# Questions about a nanobody for Endonuclease III

The target is bacterial Endonuclease III: MPRTPLASLKPRGTRTSLRRRAGQILARLYKAYPQARCSLRFTNPLELLVATILSAQCTDERVNQITPALFQQFPAAQDYANAPRPALEEAIRLAGLYRHKARHIQETCAILVNRFQGQVPRTMEELLELPGVGRKTANVILGNAFGLCSGVAVDTHTRRVANRLGLTASDDPLKIEQDMMGLLPRTEWTQITQCAARAPRCSGCPLLDLCPYPRGRSRR

The starting nanobody, numbered sequentially along its chain: QVQLQESGGGLVQAGGSLRLSCAASGRSTSNDFVGWYRQAPGKEREFVATINPRGLTIYADSVKGRFTISRDNAKNTVYLQMNSLKPEDTAVYYCAANIPDTDGRYTVGSAKDYWGQGTQVTVSS

Predicted complex (target, then binder):
């Protein structure tokens, strides 16, 4: 299949053309990474919140080794908030940075008890008030625990992939998020972020024939 | 205000068993974490085990499978059953209760630790 000339795949194509390309990219990513789901195991929003705090600089596999026992020991926000710090530290000791993570978990759960009746809040604004929860983590929680697709989580991989594939012309994470939200169905915002994280480089990239920039010609 | 009194320490041969008791007075501890810590000579105090208000337990790796913590709310008492004792288990064992602020507000560090006087456990080889 001959490649489309680079100039005809400019990032500033029609909105319909860009949406079609985004849909093709998403379909290809699903095919290449059929298990690109949130790999953290959880049964409720609190479990996901705690698991995402634990996942900072820690593999999902390591977190999933910790959480089955942890979630039995601490089923509610009050249990984390009221625990002796050493007990929580012991329960999560296998996670990197476990002393800081224990403090963040306790601080967050104290806020949940004091301000949110022990429940994980359902809005981006409220989630961002929680220690250890940034915009990416909040989008993971909203999408995976609540089915609320409020935005596309933009990290280094999402930024690189979106720019390389001509879906955005910006370096600004907030602008990239807005551009991606305009191109993808709302139901796919969480999933594209998870899939983009799995395709970090051009070598072996499943999107080569959809990319407007041939390998080795981009400054990215 | 709560007071904690440990008992059941003593001298035992390696491989033997002891049961420590932590009797609480002044208030019920049924809604609190109550646990055990130990301090060997020249070492820092270390966590051993705790039991939460719902009866779920956490153990230090060094004692898992050998020690069992339990609670009897009617007697306001927490027990530590210590089996297969080793010389390295020799320490003063302290009971501690972690009691939240009574006004219902939670901030990290608002709960207060109450400590017993300790009971000596000596495991001879």
């Amino acid at each position: 299949m001959p490649r489309t000339p680079l100039a005809s795949l400019k990032p500033r194509g029609t909105r319909t053309s860009l949406r079609r390309r985004a849909g093709q990219i998403l379909a290809r990513l699903y095919k290449a990474y059929p298990q690109a789901r949130c790999s953290l195991r959880f049964t409720n929003p609190l479990e996901l919140l705690v698991a995402t705090i634990l996942s900072a600089q820690c593999t999902d596999e390591r977190v999933n080794q910790i959480t089955p026992a942890l979630f039995q020991q601490f089923p509610a926000a009050q249990d984390y908030a009221n625990a002796p710090r050493p007990a929580l530290e012991e329960a999560i000791r296998l996670a990197g940075l476990y002393r800081h993570k224990a403090r963040h978990i306790q601080e967050t759960c104290a806020i949940l008890v004091n301000r949110f009746q022990g429940q994980v809040p359902r809005t981006m604004e409220e989630l961002l008030e929680l220690p250890g929860v940034g915009r990416k983590t909040a989008n993971v929680i909203l999408g995976n625990a609540f089915g609320l697709c409020s935005g596309v989580a933009v990290d280094t991989h999402t930024r690189r992939v979106a720019n390389r594939l001509g879906l955005t012309a910006s370096d600004d994470p907030l602008k990239i998020e807005q551009d991606m939200m305009g191109l993808l169905p709302r139901t796919e915002w969480t999933q594209i972020t998870q899939c983009a994280a799995r395709a970090p480089r051009c070598s072996g990239c499943p999107l080569l024939d959809l990319c407007p920039y041939p390998r080795g010609r981009s400054r990215r | 205000q709560v007071q904690l009194q440990e008992s059941g320490g003593g001298l035992v041969q390696a491989g033997g068993s002891l049961r420590l008791s932590c009797a609480a007075s002044g208030r019920s501890t049924s809604n609190d974490f109550v646990g055990w810590y130990r301090q060997a000579p020249g070492k820092e105090r270390e966590f051993v085990a705790t039991i939460n208000p719902r009866g779920l337990t956490i153990y230090a790796d060094s004692v898992k499978g050998r020690f069992t913590i339990s609670r009897d709310n009617a007697k306001n008492t927490v027990y530590l059953q210590m089996n297969s004792l080793k010389p390295e288990d020799t320490a003063v064992y302290y009971c501690a209760a972690n009691i939240p602020d009574t006004d219902g507000r939670y901030t990290v560090g608002s709960a207060k630790d109450y400590w017993g006087q300790g009971t000596q456990v000596t495991v001879s080889s």

Every structure and outcome here is a computed prediction, and none has been confirmed by experiment.

## Trial 1: Y106->I

Does Y106->I, in the binder's CDR3, help or hurt?

It is predicted to help, and the variant becomes the running best. Tyrosine lies against target N82 and A110, whereas isoleucine meets A110 and V113. Both make a backbone hydrogen bond to target N114. A more compact side chain may sit more easily against this helix.

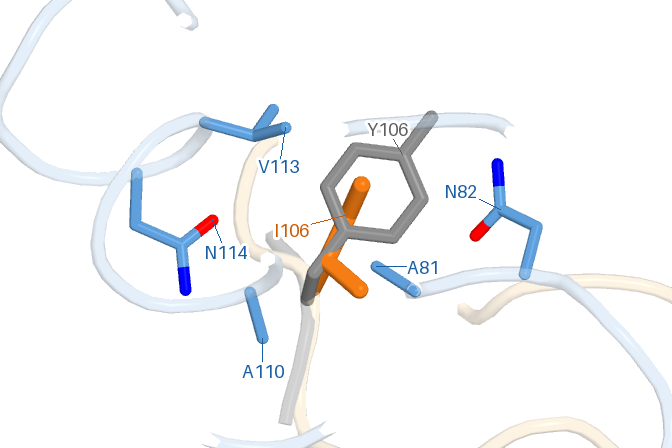
Y106->I, with the old side chain gray, the new one orange, and target A81, N82, A110, V113 and N114 blue. Here and below, any dashes link polar atoms that lie close in one sampled model; a bond that most other predictions lack is treated as absent in the text.

## Trial 2: R54->W

How does R54->W, in CDR2, affect recognition of the target?

Predicted recognition suffers badly, so R54 stays. Arginine rests on target P75 and forms a salt bridge with D79. With tryptophan, the binder cannot be placed reliably. The rigid double ring may be hard to accommodate here, and this trial alone does not show that the salt bridge matters.

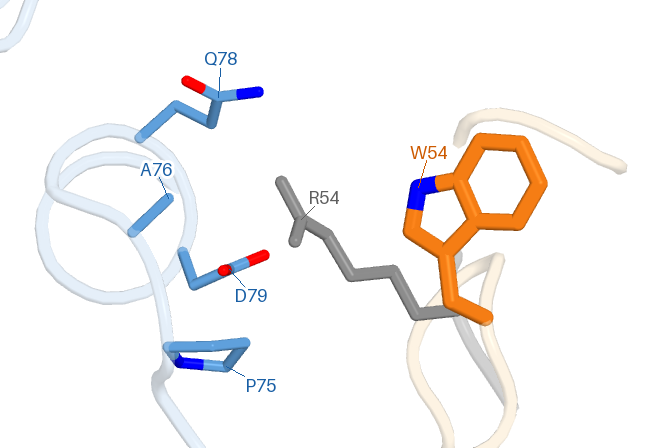
R54->W overlaid on the earlier design's pose, with target P75, A76, Q78 and D79.

## Trial 3: I106->E

Suppose I106->E is introduced in CDR3. What happens to binding?

Predicted binding decreases sharply, and isoleucine is kept. It contacts target A110 and V113, while the glutamate variant has no dependable bound arrangement. A negative charge is probably costly beside these nonpolar residues, particularly with target E107 on the same helix.

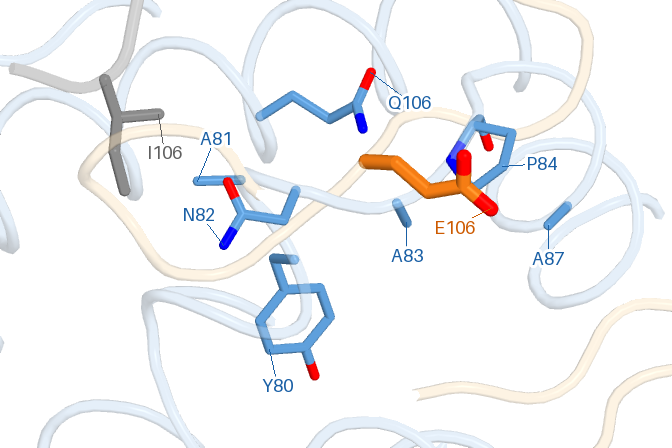
I106->E overlaid on the earlier design's pose, with target residues including A81, N82 and Q106.

## Trial 4: F33->M

How does F33->M, in CDR1, change affinity?

It is expected to lower it greatly, so F33 remains. Phenylalanine lies against target N82, A83 and P84, where a helix gives way to a loop. Methionine leaves the binder's placement uncertain. Although it is also hydrophobic, its flexible chain may be a poor substitute for a broad, flat ring.

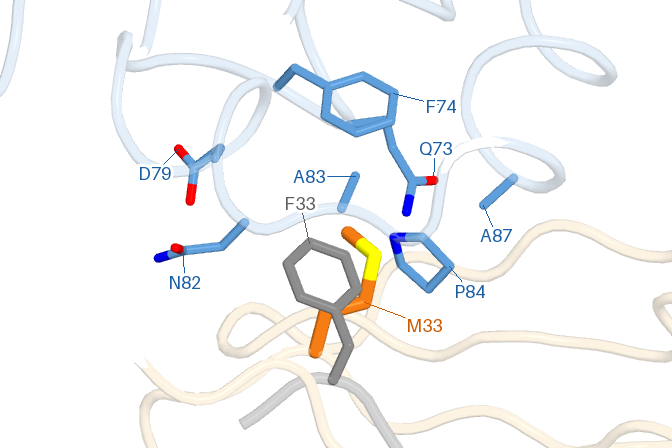
F33->M, with target residues including N82, A83 and P84.

## Trial 5: I58->V

Does I58->V, in CDR2, help or hurt?

Neither, by the prediction, and the running best keeps I58. Valine preserves isoleucine's contacts with target Q73, F74 and A87, and also touches E90. Both side chains are branched and nonpolar, so one carbon fewer seems to matter little.

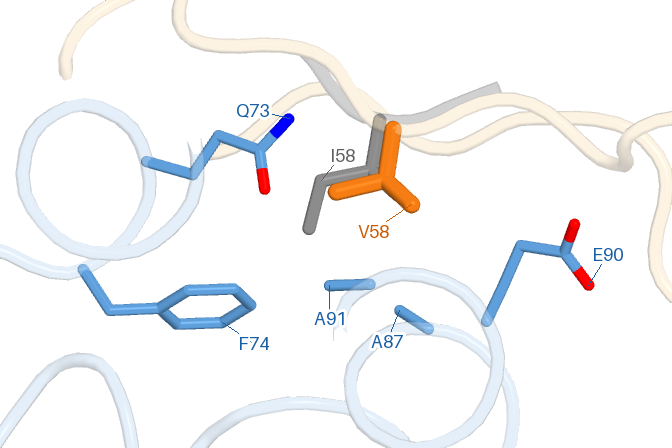
I58->V, with target Q73, F74, A87, E90 and A91.

## Trial 6: F33->I

What does F33->I, in CDR1, do to recognition?

Modelled recognition suffers severely, and the mutation is dropped. Where phenylalanine covers target N82, A83 and P84, isoleucine yields no trustworthy complex. It is shorter and branches near the backbone, so it probably cannot span the same surface.

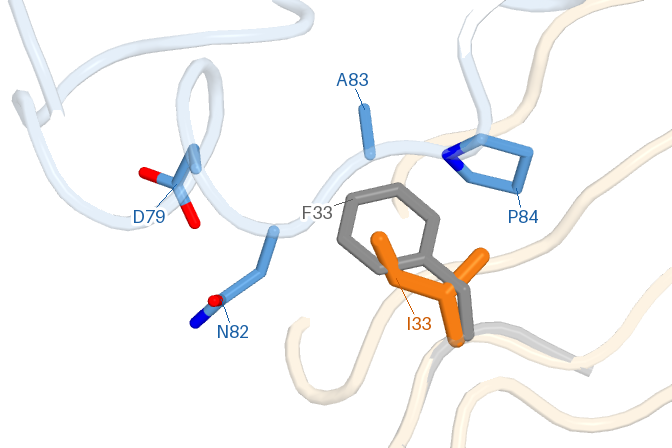
F33->I overlaid on the earlier design's pose, with target D79, N82, A83 and P84.

## Trial 7: G104->L

If G104->L goes into CDR3, what happens to binding?

Computed binding falls steeply, so G104 stays. Glycine has no consistent contact with the target, and the leucine variant has no reliable placement, so contacts do not explain the result. Glycine allows backbone angles that other residues resist, and the loop may need that freedom to present binder I106 and V108.

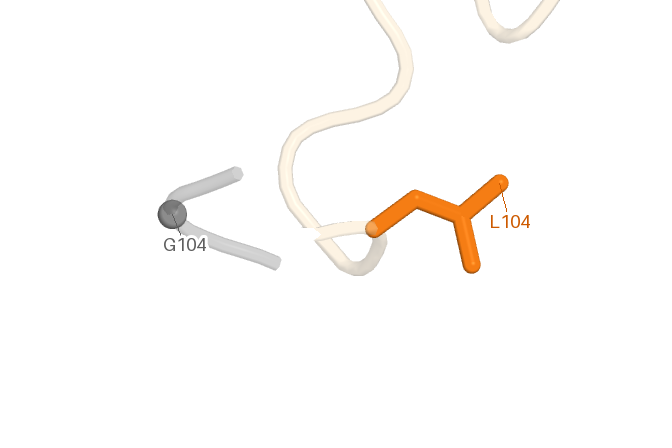
G104->L overlaid on the earlier design's pose, with no target residue near enough to draw.

## Trial 8: N98->R

How does N98->R, in CDR3, change affinity?

It is predicted to raise it, and R98 joins I106 in the running best. Asparagine touches only target P84. Arginine lies along both A83 and P84 and hydrogen bonds to the target backbone at N82 and A83. Carbonyl oxygens at the end of a helix are often free to accept such bonds, and arginine's length plausibly brings its donors within reach.

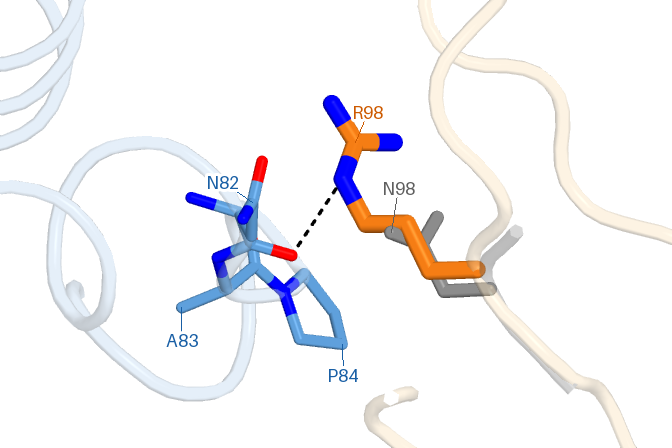
N98->R, with target N82, A83 and P84.

## Trial 9: R98->W

Does R98->W, at the same CDR3 position, help or hurt?

It hurts a great deal in the prediction, so R98 is retained. No convincing bound structure emerges with tryptophan. Its stiff ring carries a single donor and probably cannot reproduce arginine's hydrogen bonds to target N82 and A83.

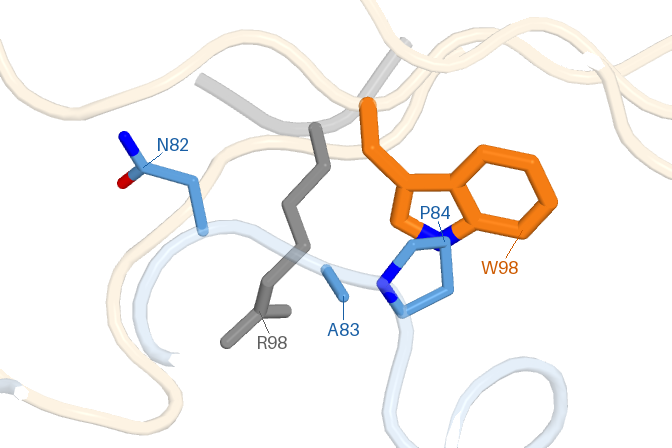
R98->W, with target N82, A83 and P84.

## Trial 10: N52->T

How well does the binder recognise the target after N52->T, in CDR2?

Predicted recognition improves greatly, and T52 is carried forward with R98 and I106. Asparagine hydrogen bonds to the backbone of target Q73, whereas threonine only grazes that residue. Meanwhile, binder F33 gains a contact with target F74. The benefit may therefore be indirect, with threonine letting the ring settle more fully against the target. Giving up a hydrogen bond need not weaken a modelled interface.

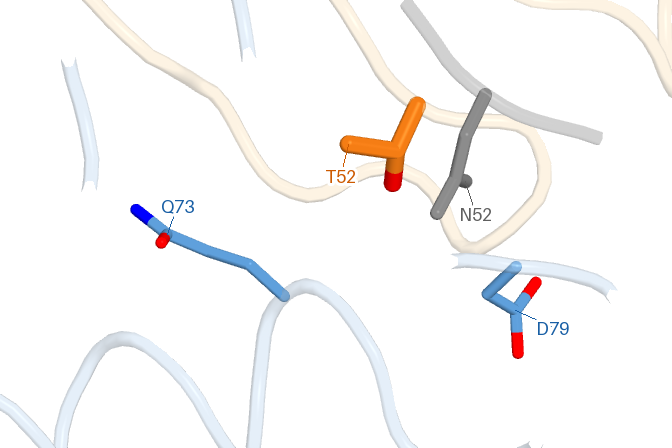
N52->T, with target Q73 and D79.

## Trial 11: R98->F

Suppose CDR3 takes R98->F. What happens to binding?

Predicted binding drops a long way, and arginine stays. R98 both lies against the target's A83 and P84 and bonds to the backbone beside them, while the phenylalanine variant cannot be positioned with confidence. Its ring has no hydrogen bond donor. Together with the tryptophan result, this suggests that aromatic bulk cannot replace a flexible, polar reach.

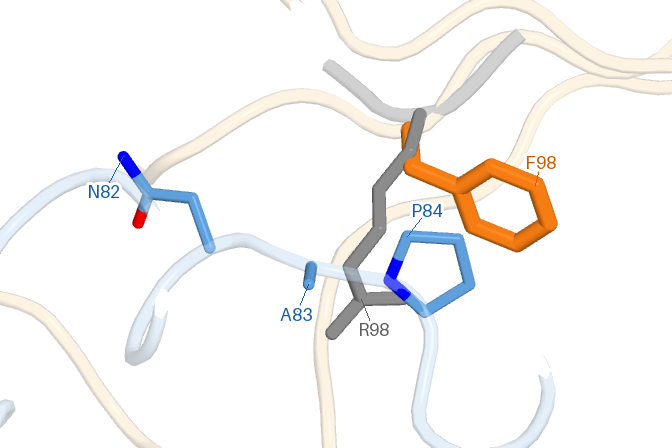
R98->F, with target N82, A83 and P84.

## Trial 12: I106->V

How does I106->V, in CDR3, change affinity?

It is expected to leave it about the same, so I106 remains. In the running best, isoleucine touches target Q78, A110 and V113. Valine touches A81 and V113 and keeps the backbone hydrogen bond to N114, while binder V108 loses contact with target Q106. This patch appears to accept a slightly smaller side chain by rearranging.

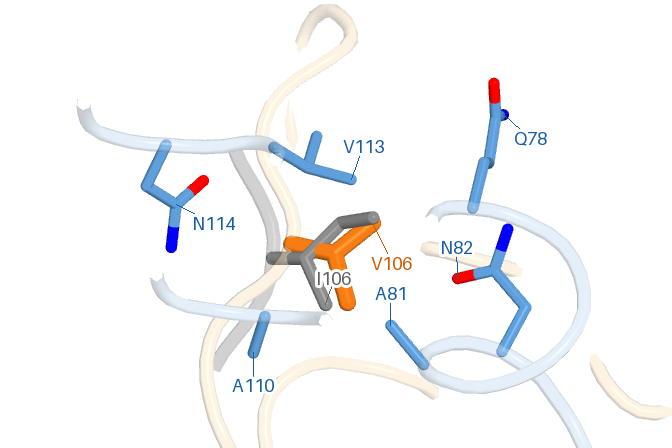
I106->V, with target Q78, A81, N82, A110, V113 and N114.

## Trial 13: F33->L

Does F33->L, in CDR1, help or hurt?

It is predicted to hurt badly, and F33 is kept. The ring now contacts target F74 as well as N82, A83 and P84, while leucine gives no credible placement. Three nonpolar replacements have fared alike, which points to the ring's size and flat shape as the likely requirement.

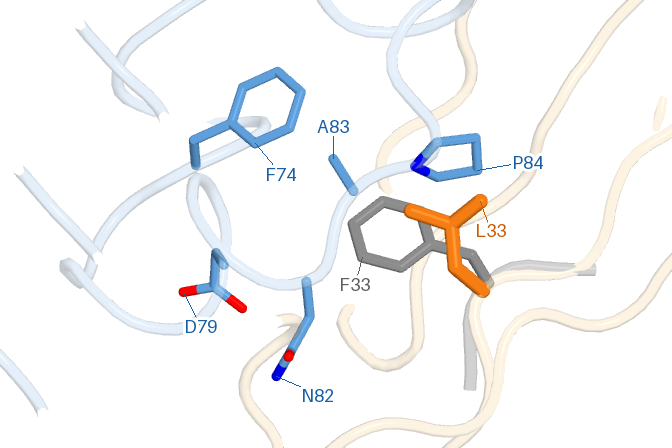
F33->L overlaid on the earlier design's pose, with target F74, D79, N82, A83 and P84.

## Trial 14: R105->G

What is the effect of R105->G, in CDR3, on recognition?

Modelled recognition looks essentially the same, and R105 stays. Arginine only brushes target N114, and glycine makes no lasting contact. Binder I106 loses its contact with target A110 and its hydrogen bond to N114, and binder V108 parts from target Q106. These contacts apparently contribute little.

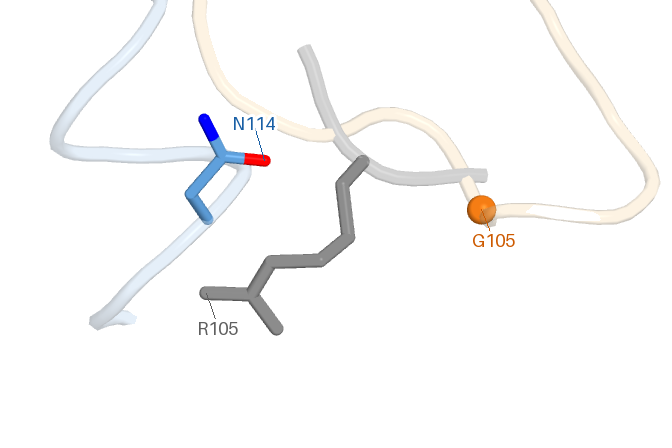
R105->G, with target N114.

## Trial 15: I106->N

With I106->N in CDR3, what happens to binding?

Predicted binding stays put, and the running best is unchanged. Isoleucine's packing and backbone hydrogen bond give way to faint contact with target V113 and N114. Binder P100 loses target N82, and binder V108 loses Q106 and E107, while binder L56 gains target Q72. The contacts do not readily explain so little change. Since neutral asparagine is tolerated, glutamate's earlier penalty may come from its charge, though the two are tested in different backgrounds.

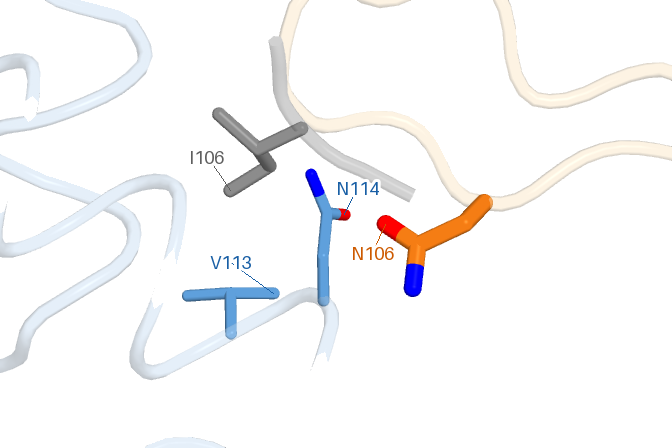
I106->N, with the earlier binder overlaid on the new pose beside target V113 and N114.

## Trial 16: R54->G

How does R54->G, in CDR2, change affinity?

The prediction leaves it roughly unchanged, and R54 is kept. Glycine gives up the contact with target P75 and the salt bridge to D79, while binder F33 picks up target D79 and binder L56 picks up Q72. The salt bridge thus seems dispensable, or is offset by these gains. Tryptophan's penalty here more likely reflects its bulk and shape.

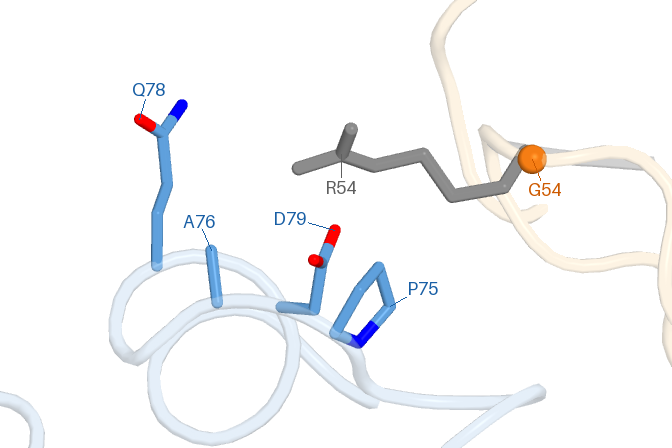
R54->G, with target P75, A76, Q78 and D79.

## What does this target want from a binder?

The best design carries Y106->I, N98->R and N52->T, and is predicted to be far better than the start: QVQLQESGGGLVQAGGSLRLSCAASGRSTSNDFVGWYRQAPGKEREFVATITPRGLTIYADSVKGRFTISRDNAKNTVYLQMNSLKPEDTAVYYCAARIPDTDGRITVGSAKDYWGQGTQVTVSS

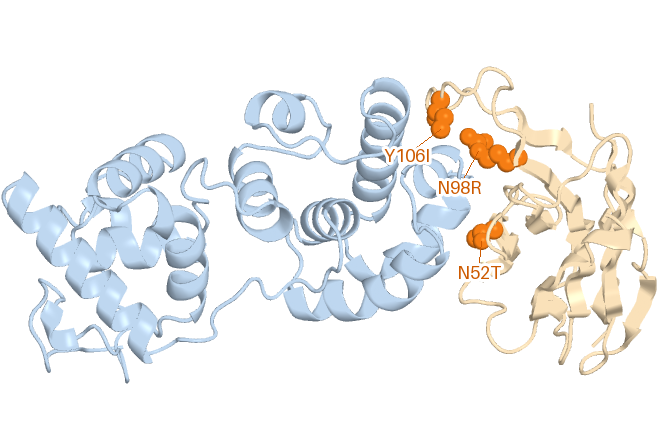
The whole final complex, with the target pale blue, the binder pale orange, and the side chains that differ from the start as orange spheres.

The predictions favor a binder centred on target N82, A83 and P84. They prefer phenylalanine at binder position 33, covering that stretch and target F74, and arginine at 98, donating hydrogen bonds to the target backbone. Threonine is preferred to asparagine at 52, perhaps because it helps F33 settle.

Around this centre, binder Y37 and F47 meet the target helix bearing P86, A87 and E90, and binder L56 and T57 meet target Q73, though no trial tests them. Position 58 takes isoleucine or valine. Position 106 favors a compact, uncharged side chain, with isoleucine, valine and asparagine faring similarly. Binder R54 and R105 can each become glycine with little predicted change.

The predictions argue against methionine, isoleucine or leucine at 33, aromatic rings at 98, tryptophan at 54 and glutamate at 106. They also favor glycine over leucine at 104, even though that glycine has no regular partner on the target.